# Side-chain swaps in a minibinder against an HNH nuclease domain-containing protein

The target was an HNH nuclease domain-containing protein from Bacteroidaceae.

Target sequence: MDIKRIVLESNNEEETDYFVSSDGRIFKEITPSKNGNGYAMVTIYKNGIGYTKSVHRIVAKAFLQKVKGKEYINHINGDKMDNRLENLEWCTPHENTEHYHKTLRNGKPMYNQKACLQIIDGEVIAEYKSLNEASRRTGVSVSNIYCCCIGKTTTAGGYQWKYKI

Starting binder: SVVERYQNEEFTLDAAIDFLEQTRNYSVDQLIEAFEQFDKEQRSVLMEVVINMYFLGLDGGQVGDLSDEEFERLIEVLMQ

A model of the two together, with the target as the first chain:
């Protein structure tokens, strides 16, 4: 199925956001917005009700074969606005963190960074600048580290965890 | 309500992400009110997703922009 952009003949052939397919259907391109974490978002309407969706999840759910145990989507080149199918893969939070650490030296700050301490038998054995770094270094999930830091659980990954004061 | 869209099927991690993206424009008070309508198992899934959004910047950007106090208010409700 071929798709071509519709132009307005009366306006110096100005391009529109509308497209026509060779099988006679008309489509409108929705320009995504960007959320606070840099992901592309669209709102789809049905019966006047808006449904806000992330573009990368729409693309992955429609075209990528689901992988058991992987619910997050990695942008392979690190560009969260590049939602071409070849730039997307299913992943875990840990794999996503490892990927970005190894392939991107990104600008820094956008995650909420809270320093934490890794503890065995009352002894601090490491300090990390963020729960993200602690998770990357130890393989313990951020949610488990966080729950330990706030006192919901006693250990995570065999360690105690506390916020650095 | 937006919460009702998620009550007739298994509440997966994907569904929790979808809900949080759908409610990206909710105030903290509106999110708390919605969270109270989910059961304990559903809130456990939401808690994991909210933590990943806040500390890892995965998916929903609004959660990542919350103050520590606002984030702690959400977590407190999700732990109940």
């Amino acid at each position: 199925m071929d798709i071509k952009r519709i132009v307005l003949e009366s306006n110096n052939e100005e391009e529109t956001d509308y497209f026509v397919s060779s099988d006679g259907r008309i489509f409108k391109e929705i320009t995504p917005s960007k959320n606070g974490n840099g992901y592309a978002m669209v709102t789809i309407y049905k019966n006047g009700i808006g449904y806000t969706k992330s573009v990368h999840r729409i693309v992955a759910k429609a075209f990528l074969q689901k992988v058991k145990g992987k619910e997050y989507i990695n942008h392979i080149n690190g560009d969260k606005m590049d939602n071409r199918l070849e730039n997307l893969e299913w992943c875990t939070p840990h794999e996503n963190t490892e990927h970005y650490h190894k392939t991107l030296r990104n600008g820094k700050p956008m995650y909420n960074q809270k320093a934490c301490l890794q503890i065995i038998d009352g002894e601090v054995i490491a300090e990390y600048k963020s729960l993200n770094e602690a998770s990357r270094r130890t393989g313990v999930s951020v949610s488990n580290i966080y729950c330990c830091c706030i006192g919901k659980t006693t250990t995570a990954g065999g360690y105690q965890w506390k916020y650095k004061i | 309500s937006v919460v009702e869209r998620y009550q007739n099927e298994e509440f997966t991690l994907d569904a929790a992400i979808d809900f949080l993206e759908q409610t990206r424009n909710y105030s903290v008070d509106q999110l708390i009110e919605a969270f109270e309508q989910f059961d304990k198992e559903q809130r456990s899934v939401l808690m994991e997703v909210v933590i990943n959004m806040y500390f890892l910047g995965l998916d929903g950007g609004q959660v990542g922009d919350l103050s520590d106090e606002e984030f702690e208010r959400l977590i407190e409700v999700l732990m109940q």

All structures and changes in binding were predicted by computation, and none was measured in the laboratory.

## Helix 2, helix 4 and the adjoining loop

The first round, Q22D+F55R, ranked worse than the starting design. In binder helix 2, Gln22 had rested against target Tyr51 and Thr52, while Phe55 in helix 4 had nestled among target Lys114, Leu131, Val142 and Tyr146. A charge may have suited that largely nonpolar patch poorly, but the variant could not be placed reliably enough to tell.

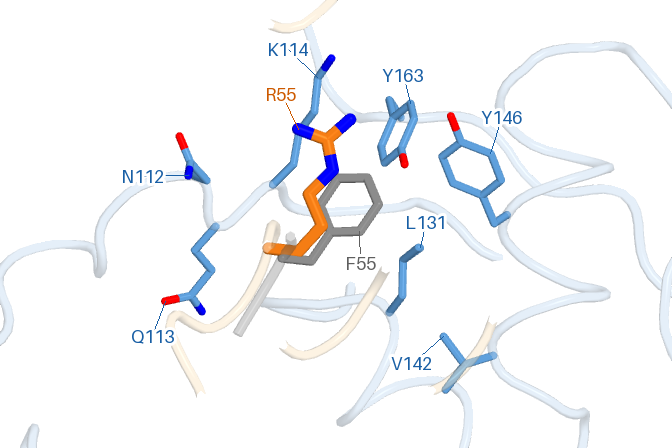
F55R is shown near target Lys114, Leu131, Val142 and Tyr146, with the old side chain gray, the new one orange and target residues blue. Each close-up shows one of several predicted models, with close polar atoms joined by dashes; only those that persist from model to model count as bonds in the text.

D14Q+G61D also ranked worse. Binder Asp14 had formed salt bridges with target Arg57 and Lys61, whereas the neutral glutamine found no lasting partner, nor did the new loop aspartate. The lost charge pairing was a plausible cause, although the binder also shifted on the target.

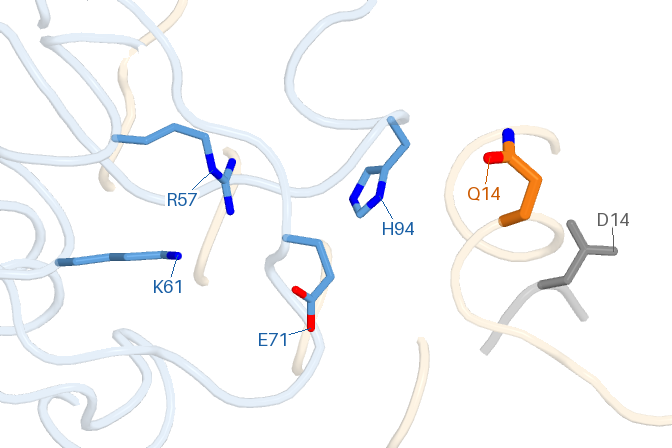
D14Q is shown with target Arg57, Lys61 and Glu71.

The loop swaps L58V+D59S ranked worse, leaving the starting design as the current lead. Binder Leu58 had touched target Tyr72, Pro93 and Asn96, and Asp59 had hydrogen-bonded to target His56. Shorter side chains might not have reached these partners, but the variant's placement was too uncertain to confirm this.

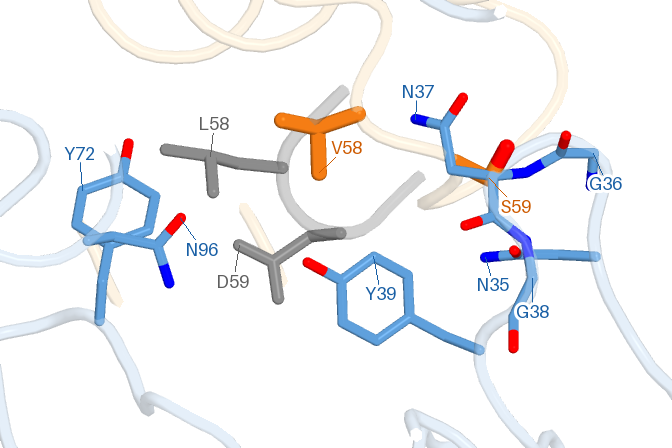
L58V+D59S is overlaid on the earlier pose, near target Asn37, Tyr39, Tyr72 and Asn96.

Q22E+G57N ranked better and became the current lead. Binder Glu22 stayed against target Tyr51 and traded its contacts with Thr52 for a salt bridge to Lys53. In the loop, Asn57 only grazed the target, losing the glycine's backbone hydrogen bond to target Asn37. Charge pairing may have driven the gain, since binder Asp18 also picked up salt bridges to target Arg57 and Lys61, but the swaps were not tested separately.

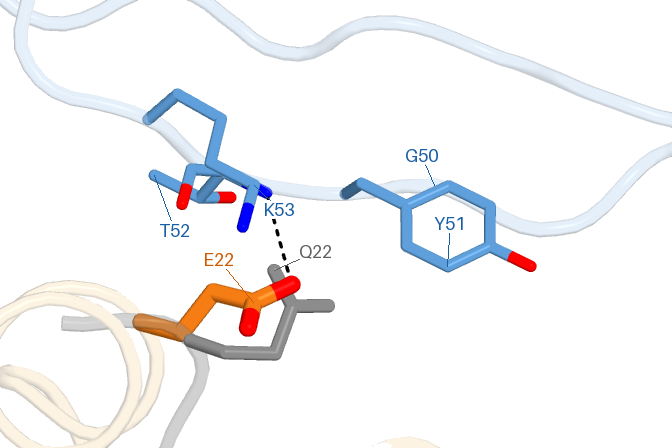
Q22E is shown beside target Tyr51, Thr52 and Lys53.

With R5Q+E22Y the ranking hardly moved, and neither swap was kept. Gln5, in binder helix 1, leaned on target Tyr51 as the arginine had. Binder Tyr22 lay against target Tyr51 and Thr52 without the salt bridge, suggesting that aromatic packing could stand in for charge here.

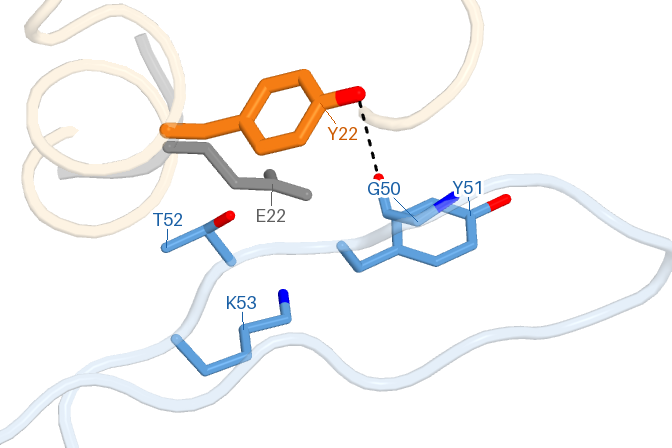
E22Y is shown beside target Tyr51, Thr52 and Lys53.

## The end of helix 4 and the binder's loops

L56P+M79L ranked worse. Leu56, at the end of binder helix 4, had contacted target Pro93, Asn132 and Val142. Proline instead met target Met110, with a backbone hydrogen bond to Thr97. In helix 5, position 79 moved its contact from target Ile150 to Lys152. Lost packing and proline's tendency to distort helices could both have contributed.

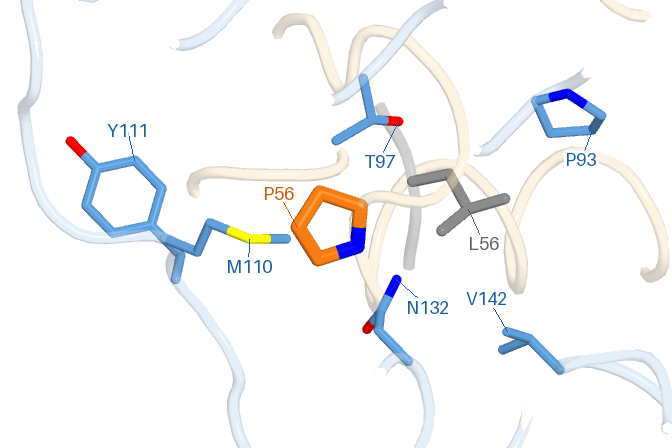
L56P is shown among target Pro93, Thr97, Met110 and Val142.

R24W+L56M ranked better, and both swaps were carried forward. Binder Met56 retained the leucine's partners, reached target His94 and made a backbone hydrogen bond to Thr97. In the loop after helix 2, Trp24 lay on target Asn35 and Gly36, whereas the arginine had touched Met41. Either the flexible, nonpolar methionine or the broad tryptophan ring may have improved the fit.

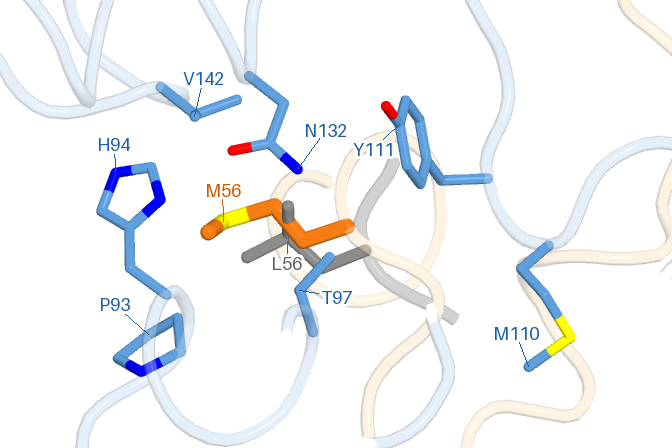
L56M is shown among target Pro93, His94, Thr97, Asn132 and Val142.

The next round, Y54R+G60S, ranked worse than the new lead. Binder Arg54 preserved the tyrosine's contacts with target Asn112, and Ser60 gained contacts with target Asn35 and Tyr39, so the swapped sites offered no clear explanation. Nearby, however, binder Phe55 lost target Lys114 and binder Met56 lost target His94.

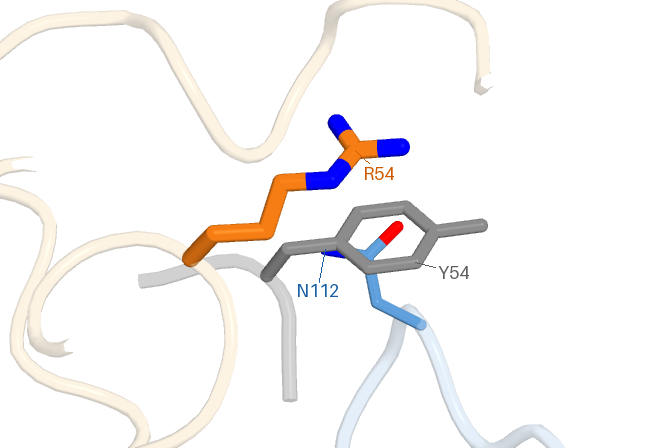
Y54R is shown next to target Asn112.

M47D+M56Q ranked far worse. Binder Met47 had only brushed target Cys147 and Lys152, and aspartate made no persistent contact. Gln56 held on to target Pro93, Thr97 and Val142 but lost His94 and Asn132. Because glutamine is close to methionine in size, its polarity may have been the difficulty, though the new charge on helix 4 could also have mattered.

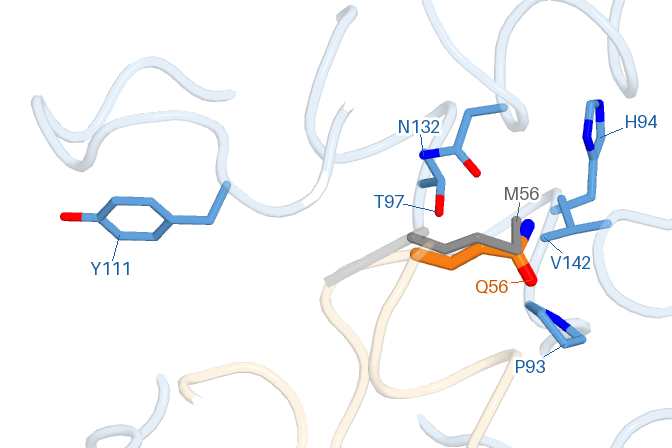
M56Q is shown with target Pro93, His94, Asn132 and Val142.

A worse ranking followed E22D+L58Q. Binder Asp22 kept the hydrogen bond to the target Thr52 backbone that Glu22 made in the current lead, and paired with target Lys53. Gln58 hydrogen-bonded to target Asn96 but left the rings of Tyr72 and Pro93. The loss of that nonpolar contact seemed the likelier cause.

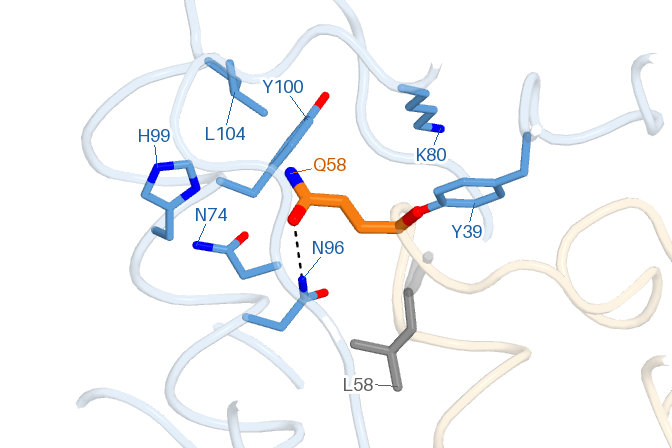
L58Q is shown near target Tyr39, Asn96 and Tyr100.

W24K+M56G likewise ranked worse. Binder Lys24 touched target Gly36 but no longer Asn35, and Gly56, having no side chain, retained only the backbone hydrogen bond to target Thr97. The binder changed its seating, consistent with reduced packing at both sites.

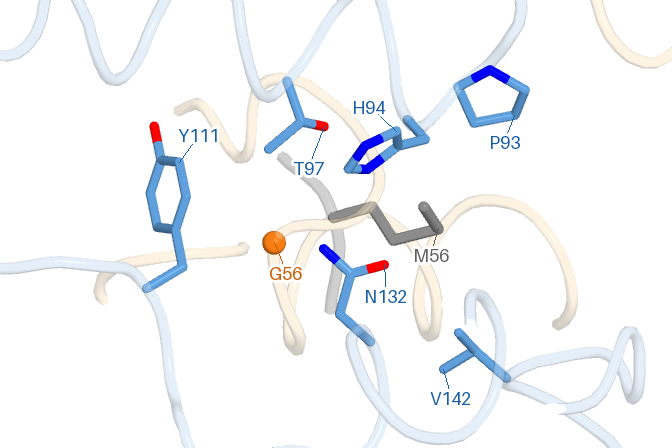
M56G is shown with target Pro93, His94, Thr97 and Val142.

L58M+D68N ranked about level with the current lead and was not adopted. Binder Met58 covered target Tyr72, Pro93 and Asn96 just as leucine had. In helix 5, Asn68 replaced a salt bridge to target Lys114 with a hydrogen bond. Both swaps apparently preserved enough of the original chemistry.

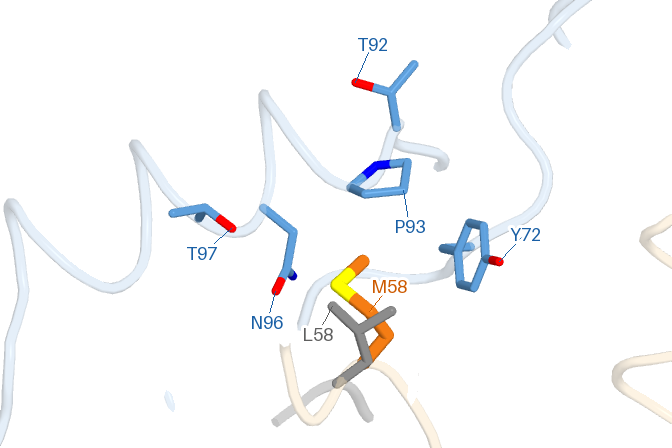
L58M is shown against target Tyr72, Pro93 and Asn96.

## Helix 2 near target Ser54 and Arg57

E21M+I51E ranked far worse. Binder Glu21 had hydrogen-bonded to target Ser54 and lain against Arg57, but methionine turned to Tyr39 and Met41. On helix 4, Ile51 had fitted against target Val142, Ser143 and Tyr146, and glutamate lost Tyr146 while hydrogen-bonding to Ser143. The round thus removed a charge from a polar site and added one to a mostly nonpolar site, either of which could have been costly.

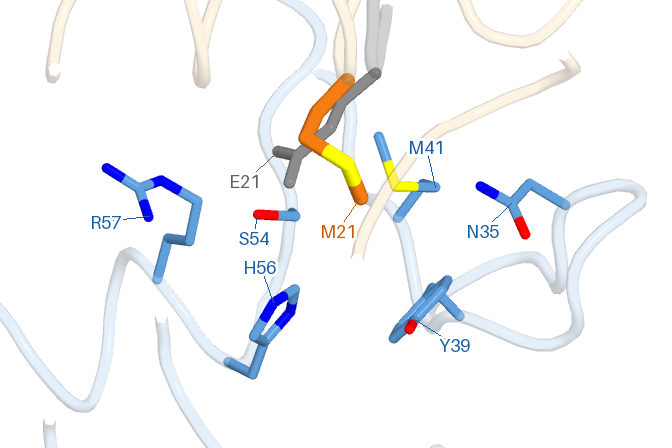
E21M is shown with target Tyr39, Met41, Ser54 and Arg57.

The ranking was also far worse for E21K+E72D. Binder Lys21 lost the hydrogen bond to target Ser54 and remained beside Arg57, bringing like charges together. Position 72 in helix 5 scarcely met the target before or after, so the charge reversal was the more probable cause.

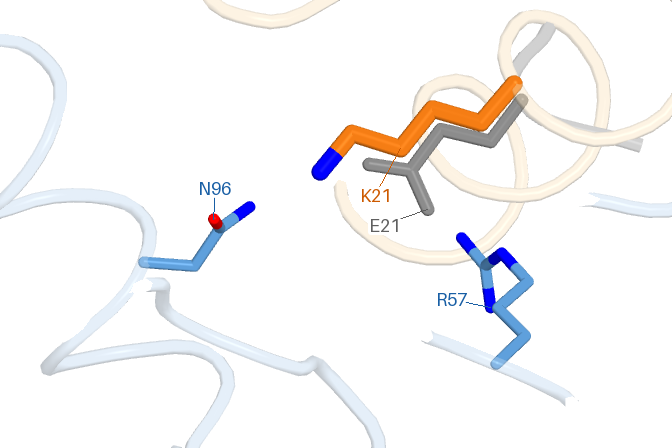
E21K is shown near target Arg57 and Asn96, with the old binder overlaid on the new pose.

## The surface around target Tyr111 and Asn112

V63F+G64E ranked better and became the current lead. In the binder loop, Glu64 kept the glycine's backbone hydrogen bond to target Asn112 and added packing against Tyr111. Phe63 made only glancing contact with target Asn112, where valine had made no steady one. Binder Tyr54 also gained a hydrogen bond to target Asn112, and Asp59 reached target Tyr100, suggesting that the pair settled this region more closely onto the target.

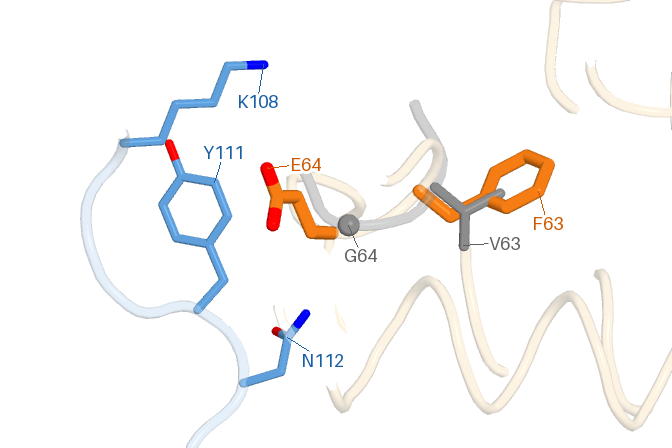
V63F+G64E is shown with target Lys108, Tyr111 and Asn112.

Against this lead, M56K+E64L ranked far worse. Binder Lys56 touched target Thr97 and Val142 but gave up Pro93, His94 and Asn132, while Leu64 lost both target Tyr111 and Asn112. The result fitted a preference for a nonpolar residue at position 56, although the lost loop contacts could equally have been responsible.

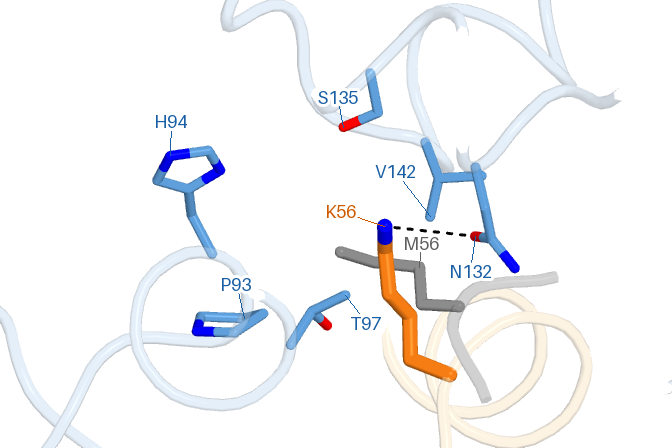
M56K is shown among target Pro93, His94, Thr97 and Val142.

F55E+D68N ranked far worse as well. Binder Glu55 found hydrogen bonds to the target backbone at Asn112, Leu131 and Asn132, but lost the phenyl ring's contacts with Lys114, Val142 and Tyr146. Binder Asn68 no longer held target Lys114. Since D68N had been tolerated alongside L58M, the likelier cause was the exchange of an aromatic ring for a carboxylate, which is costly to bury.

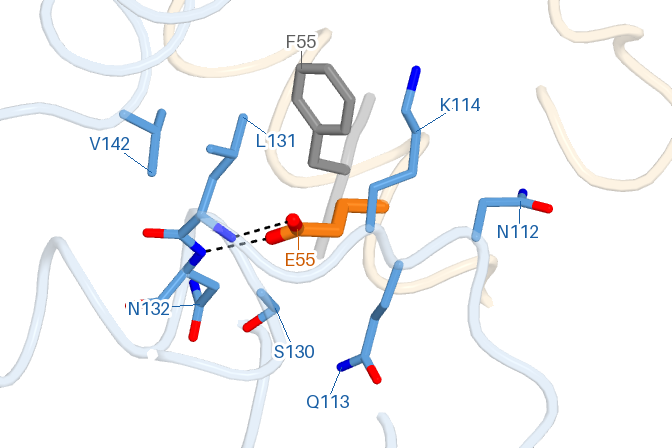
F55E is shown with target Asn112, Lys114, Leu131, Asn132 and Val142.

## The interface as a whole

The best design carried Q22E+R24W+L56M+G57N+V63F+G64E. It ranked far better than the starting design, and its interface was predicted with confidence.

Final binder: SVVERYQNEEFTLDAAIDFLEETWNYSVDQLIEAFEQFDKEQRSVLMEVVINMYFMNLDGGQFEDLSDEEFERLIEVLMQ

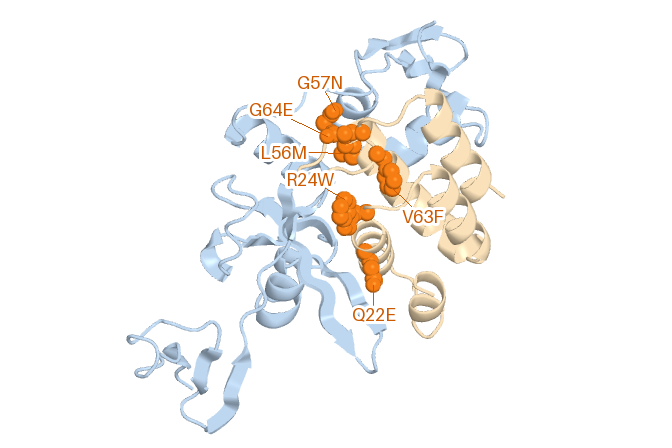
The final complex is shown with the target pale blue, the binder pale orange and side chains that differ from the start as orange spheres.

Because every round paired two swaps, the preferences of individual positions remained inferences. The predictions favored a nonpolar center on the binder: Ile51 and Phe55 against target Val142 and Tyr146, methionine at 56 against target Pro93 and His94, and leucine or methionine at 58 against target Tyr72. Beside it, they favored an acidic face on helix 2, with Asp14 and Asp18 paired to target Arg57 and Lys61, and Glu21 hydrogen-bonded to target Ser54. At the edges, the better-ranked binders had glutamate or tyrosine at 22, tryptophan at 24, and a loop bearing Asn57, Phe63 and Glu64 near target Tyr111 and Asn112.

The changes to avoid, on these predictions, were polar or charged residues in the nonpolar center, proline or glycine at 56, and removal of the acids at 14 and 21. Variants that traded central nonpolar packing for new hydrogen bonds consistently ranked worse.